# Fitting a minibinder to an acidic surface

How does a small protein grip a surface crowded with carboxylates? These groups are well hydrated, so covering them costs energy that new interactions must repay. The site here, on an Amphi-Trp domain-containing protein from Halobacteria, mixes many acidic side chains with a few nonpolar and aromatic ones.

Target sequence: MAQRTTSDDTLTREELATYFEHLAEEFAGDDDVRVDVGNKTVQLSPPEAVDLSVDVVERSTMFRGDHETVEIELNWKP

Starting binder, 91 residues: PSPEERRRIALALVDELAEKMTTNPDGVSAIMLARYSVAIANNTRPEEVEAVVDRLESRVAASPAGHRKRVQRLLRVAVTAIRRIVYARAQ

A model of the two together, with the target as the first chain:
Amino acid sequence: MAQRTTSDDTLTREELATYFEHLAEEFAGDDDVRVDVGNKTVQLSPPEAVDLSVDVVERSTMFRGDHETVEIELNWKP
Amino acid sequence: PSPEERRRIALALVDELAEKMTTNPDGVSAIMLARYSVAIANNTRPEEVEAVVDRLESRVAASPAGHRKRVQRLLRVAVTAIRRIVYARAQ
């Protein structure tokens, strides 16, 4: 059985950079990693090595214009 | 807003953020922190950055030290963001 915590937020680029800086500080620490999902908080226990997957999707249409997506996945066995 | 009004807004936001960080650090989410940091930066001129940062640091240091590790992490992120945003725009 899987638990899922989600949020949808719209951030300016500067706010996004700050969100990622906070997440980077969490990973740089020596204890559990706090991930803030909107206003919710999840505590996780990554080991020293974490798997990273990055996907970039560039979508081009005649009708609705272009879309760009960056998908970042971090996964590990705690 | 005039420069004086912007400075008043920035300092009020610093005081509000410091209060939240010191009284309920676990309630300060990363998104909330990001929004405060950007709002402070939007009202801070390059020559005012270090005074704004000093005020935030002083307000946090003056409070009782509960959740010290979390508060220091929040403080470091906010200070880094404010400096980055204001100085990048000044280039």
């Amino acid at each position: 059985m899987a638990q899922r915590t989600t949020s949808d937020d719209t951030l300016t680029r500067e706010e996004l950079a700050t969100y990622f800086e906070h997440l980077a500080e969490e990973f740089a620490g020596d204890d559990d990693v706090r991930v803030d999902v909107g206003n919710k908080t999840v505590q996780l226990s990554p080991p020293e090595a974490v798997d990273l997957s990055v996907d970039v999707v560039e979508r081009s249409t005649m009708f609705r214009g272009d879309h760009e997506t960056v998908e970042i996945e971090l996964n590990w066995k705690p | 807003p005039s420069p004086e009004e912007r400075r008043r807004i920035a300092l009020a936001l610093v005081d509000e953020l410091a209060e939240k960080m010191t009284t309920n650090p676990d309630g300060v989410s990363a998104i909330m922190l990001a929004r405060y940091s950007v709002a402070i930066a939007n009202n801070t001129r390059p020559e005012e950055v270090e005074a704004v940062v000093d005020r935030l640091e002083s307000r946090v240091a003056a409070s009782p030290a509960g959740h010290r590790k979390r508060v220091q992490r929040l403080l470091r992120v906010a200070v880094t963001a404010i400096r980055r945003i204001v100085y990048a725009r000044a280039q």

All structures and changes in binding come from computation, and no measurement has confirmed them. Each variant is built on and compared with the template, the best design so far.

## R to K at position 35, R to Q at position 70

Binder R35 contacts target T10 and E15, while R70 hydrogen-bonds to target H22 and pairs with E26 and D36. Can shorter polar side chains stand in?

The modelled interface deteriorates sharply. K35 keeps only the E15 salt bridge, and Q70 merely grazes target R34. The lost charge pairs and hydrogen bonds probably contribute.

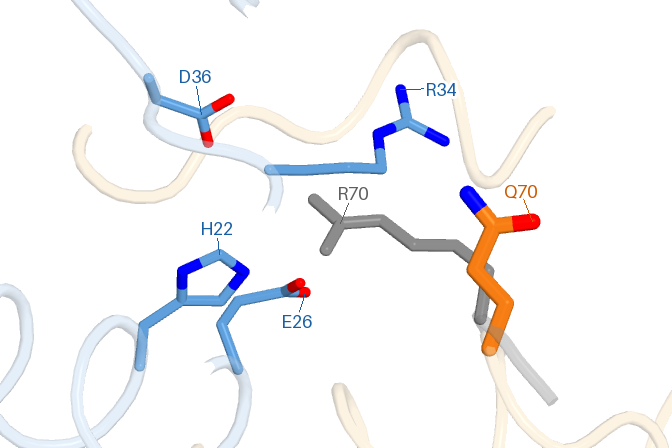
R to Q at position 70 near target H22, E26, R34 and D36, with the old side chain gray, the new orange and target residues blue. Only one of the repeated predictions is pictured each time, with dashes for its possible hydrogen bonds; some don't hold up in repeat predictions, and the text doesn't count them.

## V to Q at position 77, T to A at position 80

Binder V77 rests against target H22 and E25, and T80 against E21. What follows when one turns polar and the other shrinks?

The pair is predicted to be very damaging, and no reliable binding arrangement emerges. Glutamine may fit poorly where compact valine sat, though either swap could be responsible.

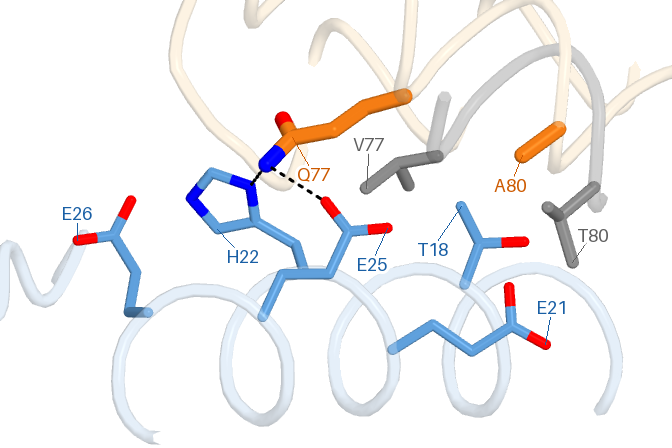
V to Q at position 77 and T to A at position 80, near target E21, H22 and E25.

## V to H at position 38, R to M at position 84

Binder V38 touches target E14 and E15; R84 hydrogen-bonds to target T18 and pairs with E21. How do histidine and methionine compare?

This variant is far inferior by the score, and its placement is uncertain. Methionine cannot form arginine's salt bridge, and histidine may crowd the glutamates.

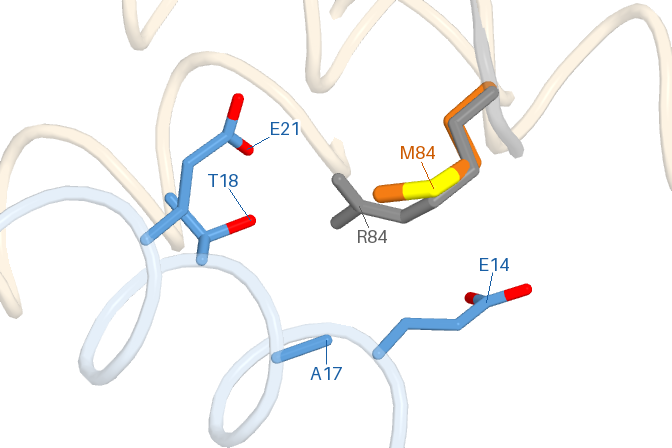
R to M at position 84, near target T18 and E21.

## D to Q at position 26, I to L at position 31

Binder D26 holds target R34 through a salt bridge and a backbone hydrogen bond. I31 lies on target D9, Y19 and G38. Do these modest swaps matter?

The modelled interface deteriorates greatly, leaving no dependable pose. Both the lost charge and leucine's different branching are plausible causes.

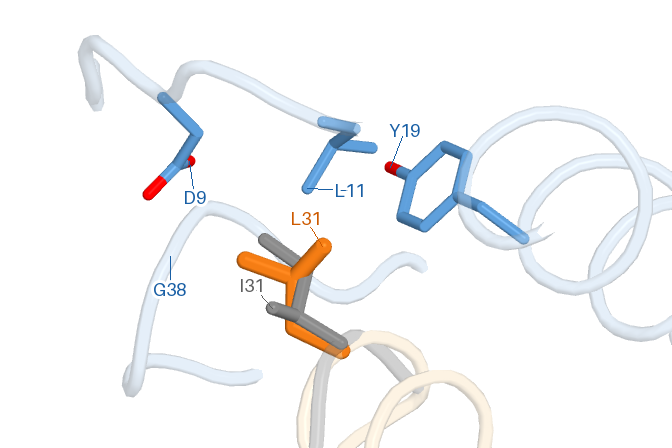
I to L at position 31, near target D9, Y19 and G38.

## S to R at position 29, A to E at position 81

Binder S29 sits against target D36, and A81 against target T18. Is there room for long, charged replacements?

The swaps are predicted to be severely damaging, with no convincing complex. Both small residues may occupy tight spaces, and glutamate brings negative charge toward an acidic helix.

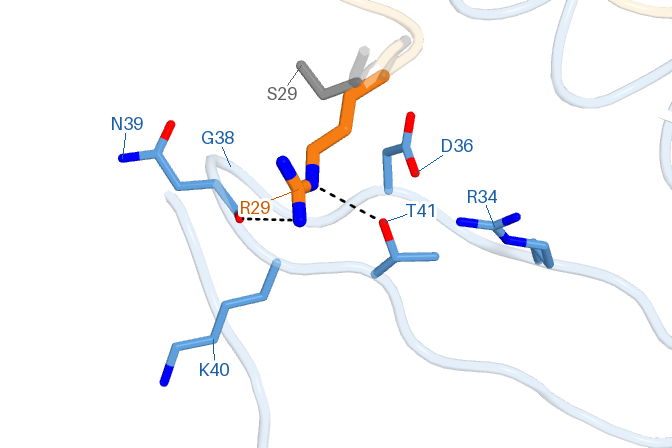
S to R at position 29, near target R34, D36 and G38.

## R to K at position 73, T to R at position 80

Binder R73 lies on target E25 and E26, pairing with the latter, and T80 touches target E21. What does an extra positive charge do here?

The modelled interface improves, and this variant becomes the template. K73 preserves the old contacts, while R80 reaches target E25. That added salt bridge is the likeliest explanation, although the swaps are not tested separately.

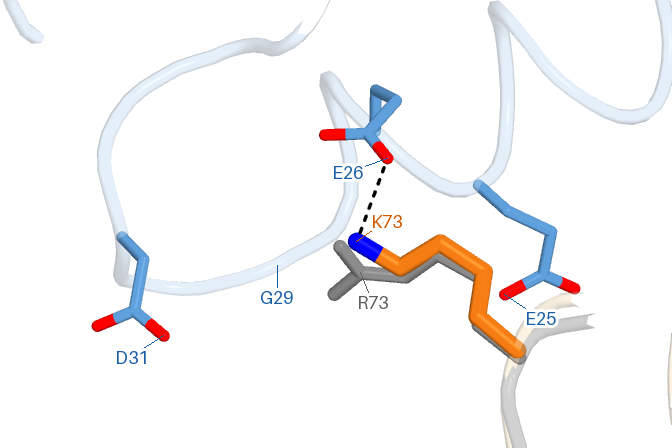
R to K at position 73, near target E25 and E26.

## V to L at position 38, R to T at position 80

Binder V38 contacts target E14 and E15, and R80 pairs with target E25. Can extra nonpolar bulk substitute for a charge?

By the score, the result is much inferior. L38 adds contact with target T12, but T80 only brushes target E21, and binder R70 stops resting on target H22. This fits a useful role for R80, though leucine may share the blame.

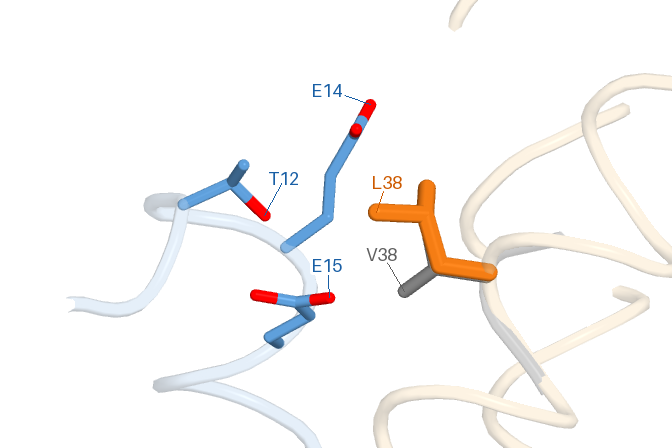
V to L at position 38, near target T12, E14 and E15.

## T to V at position 22, I to Y at position 31

Binder T22 has no lasting target contact, whereas I31 touches target D9, Y19 and G38. How does the design fare with valine and an aromatic ring?

The combination is predicted to be advantageous and becomes the template. Y31 additionally covers target L11, D36 and V37, and hydrogen-bonds to D9 and the G38 backbone. These gains probably outweigh contacts lost by binder R35 and R70. V22 stays off the interface but could act indirectly.

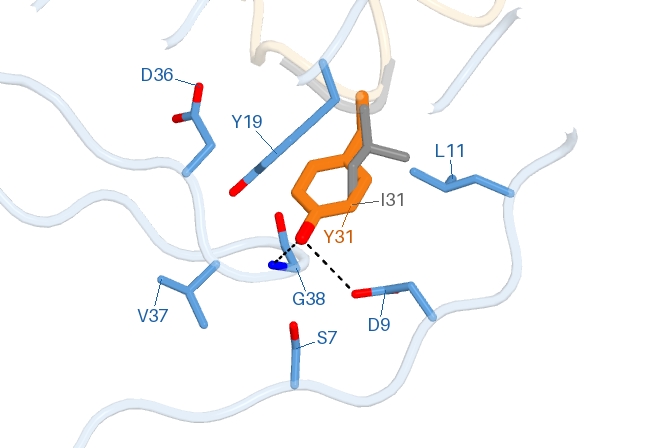
I to Y at position 31, near target D9, L11, Y19 and G38.

## Y to Q at position 31, R to K at position 84

Binder Y31 spreads over the patch around target Y19, and R84 engages target T18 and E21. Is it enough to keep polarity at one and charge at the other?

The modelled interface deteriorates badly, and no trustworthy pose remains. Glutamine lacks the ring's broad surface, and lysine may struggle to reach two partners at once.

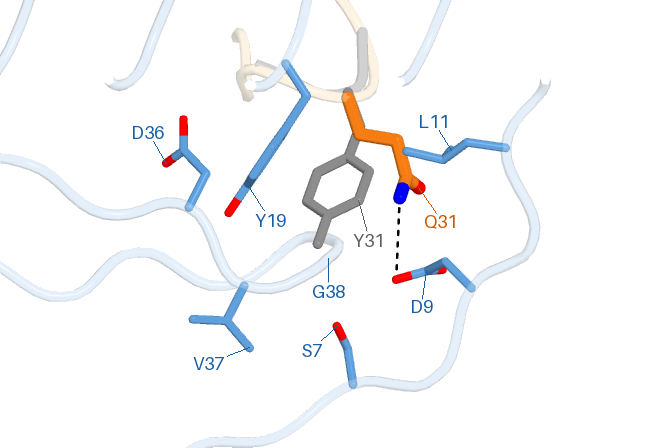
Y to Q at position 31, near target D9, L11 and Y19.

## N to D at position 42, H to R at position 67

Binder N42 just skims target E14, and H67 makes no persistent contact. Can such peripheral positions make a difference?

The variant is superior by the score and takes over as the template. Neither new residue touches the target steadily. Binder R84 gains contact with target A17, while V38 loses target E15 and R70 its hydrogen bond to target H22. The contacts do not explain the gain.

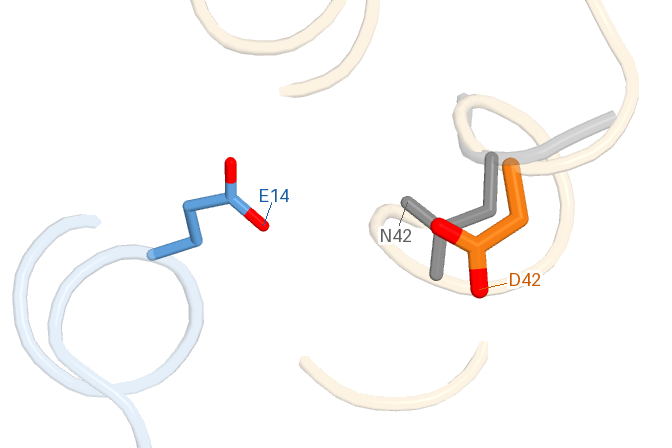
N to D at position 42, near target E14.

## S to G at position 37, R to P at position 84

Binder S37 grazes target T18, and R84 contacts target A17, T18 and E21. What happens with glycine and proline at these helical positions?

The prediction is one of heavy damage, with no settled placement. Both residues tend to destabilize helices, and proline also removes a salt bridge.

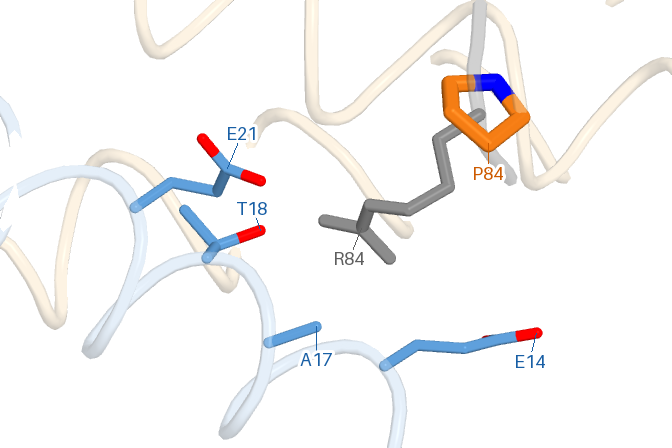
R to P at position 84, near target A17, T18 and E21.

## K to E at position 73, A to I at position 81

Binder K73 lies on target E25 and pairs with E26, while A81 meets target T18. How do reversed charge and added bulk fare?

The modelled interface deteriorates steeply and the pose becomes unreliable. The new glutamate probably repels its acidic neighbours, and isoleucine may be too large for alanine's place.

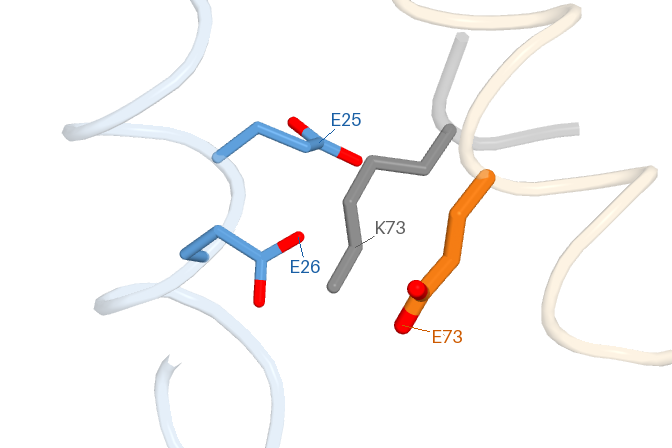
K to E at position 73, near target E25 and E26.

## V to T at position 22, Y to I at position 31

Binder V22 is off the interface, and Y31 hydrogen-bonds to target D9 and G38. How do the original residues perform in the current template?

They are far inferior by the score. I31 touches target D9, L11, Y19 and G38 but loses both hydrogen bonds and the D36 contact. Binder R35 and V38 regain contacts, apparently too little to compensate.

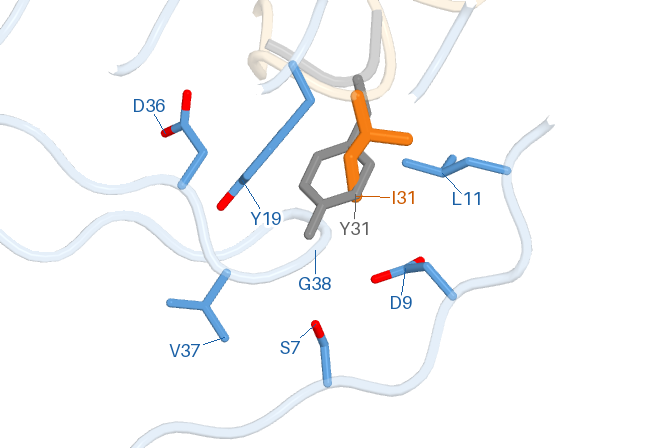
Y to I at position 31, near target D9, L11, Y19 and G38.

## D to W at position 26, Y to I at position 31

Binder D26 makes a backbone hydrogen bond to target R34, and Y31 covers the patch around target Y19. Can the aromatic bulk move to position 26?

This exchange is predicted to be strongly damaging. W26 keeps the backbone bond and leans on target R34, but I31 touches only target D9, Y19 and G38. Tyrosine's absence is again a likely cause.

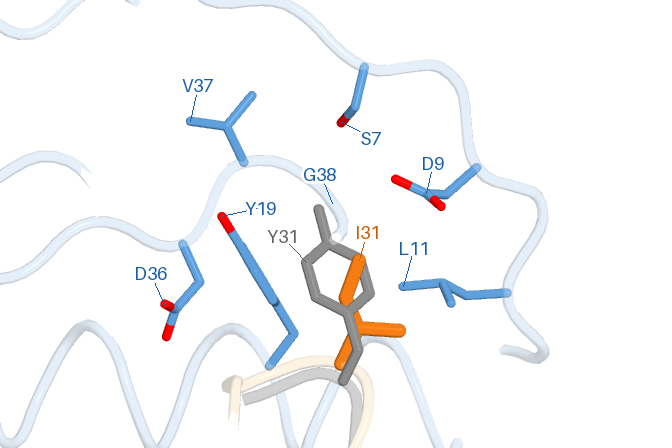
Y to I at position 31, near target D9, Y19 and G38.

## Y to L at position 31, R to N at position 89

Binder Y31 spans target D9, L11, Y19, D36 and G38, while R89 pairs with target E14. Do leucine and asparagine serve as well?

The modelled interface deteriorates greatly. L31 touches only target L11, and N89 has no steady partner. Losses at two separate spots probably add up.

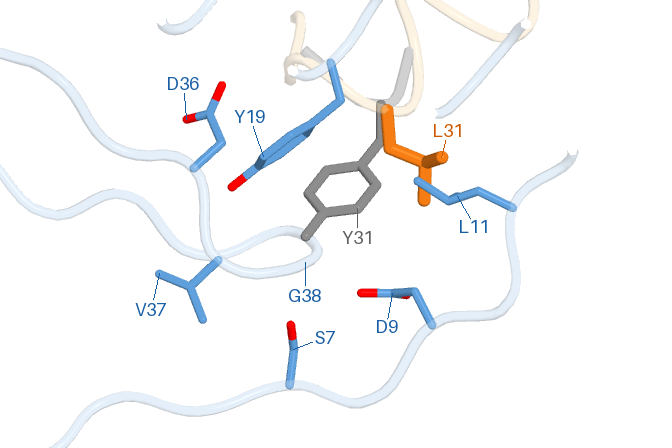
Y to L at position 31, near target D9, L11 and Y19.

## R to T at position 84, I to R at position 85

Binder R84 engages target A17, T18 and E21, and I85 rests on target E14. Can the arginine shift one position along?

The variant proves much inferior by the score and has no credible pose. Neighbouring helix positions point about 100 degrees apart, so R85 probably cannot take over the work of R84.

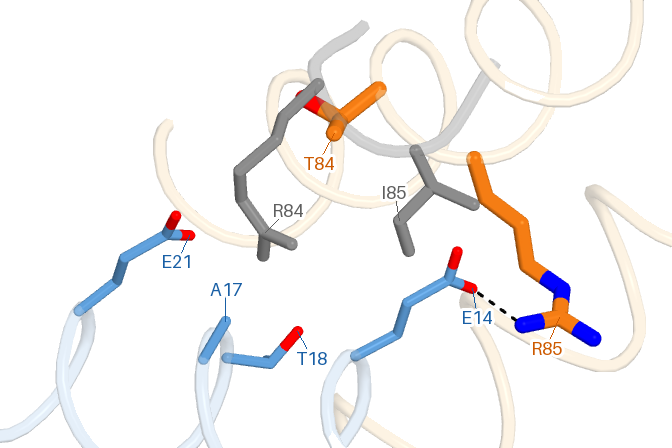
R to T at position 84 and I to R at position 85, near target E14, T18 and E21.

## D to Y at position 26, S to Y at position 29

Binder D26 and S29 sit in a loop against target R34 and D36, respectively. What do two tyrosines do there?

They are predicted to be highly damaging, and the binder's placement is doubtful. The rings may crowd the loop where it meets the target's strand.

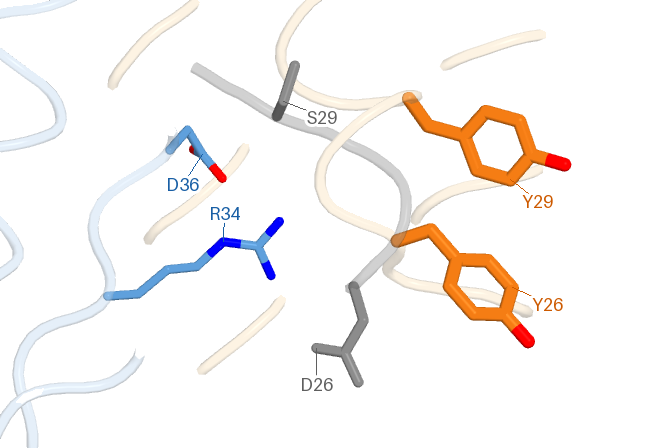
D to Y at position 26 and S to Y at position 29, overlaid on the template's pose near target R34 and D36.

## Y to F at position 31, R to Y at position 84

Binder Y31 hydrogen-bonds to target D9 and G38, and R84 holds target T18 and E21. How do these two aromatic swaps fare?

The modelled interface deteriorates sharply. F31 keeps the broad packing but, lacking a hydroxyl, makes neither hydrogen bond. Y84 has no lasting contact. Either loss could account for the result.

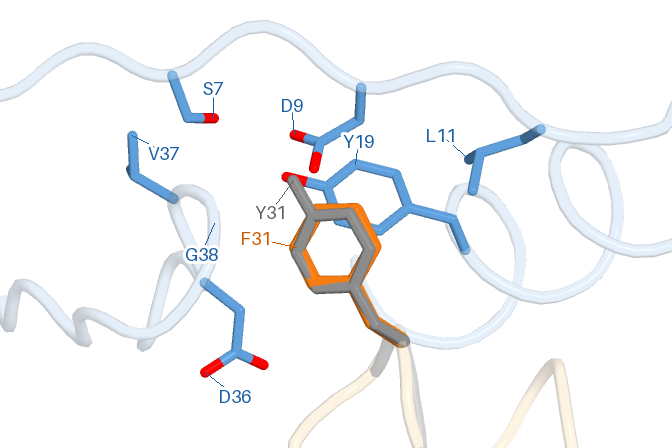
Y to F at position 31, near target D9, Y19 and G38.

## What this target wants from a binder

The best design carries V22, Y31, D42, R67, K73 and R80. It is far superior to the start by the score, and its interface is predicted with confidence.

Final sequence: PSPEERRRIALALVDELAEKMVTNPDGVSAYMLARYSVAIADNTRPEEVEAVVDRLESRVAASPAGRRKRVQKLLRVAVRAIRRIVYARAQ

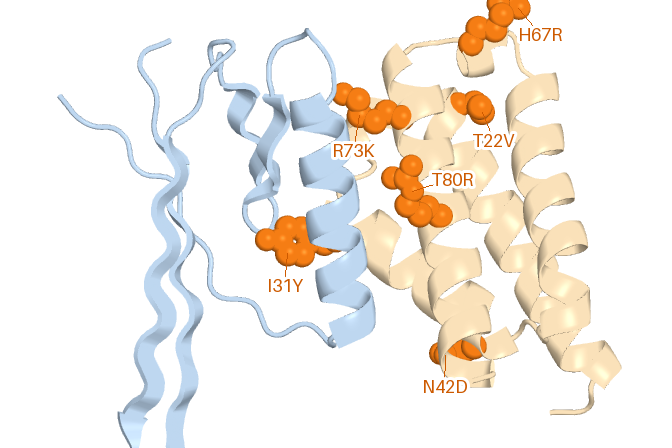
The final complex, with the target pale blue, the binder pale orange and side chains that differ from the start as orange spheres.

The predictions favor a row of positive side chains on the binder's fourth helix. K69 pairs with target D31, R70 and K73 with E26, R76 and R80 with E25, R84 with E21, and R89 with E14. Every variant replacing R84 scores far worse, though each also carries another swap.

At binder position 31 they favor tyrosine, whose ring covers the patch around target L11 and Y19 while the residue hydrogen-bonds to D9 and G38. They also favor compact binder residues at close contacts: S29 and A30 at target D36, A34 and A81 at T18, and V77 at H22.

The modelled results argue against bulk at positions 29 and 81, acidic residues facing the target's glutamates, and helix breakers in the contacting helices. Because all swaps come in pairs, these preferences for individual positions remain inferences.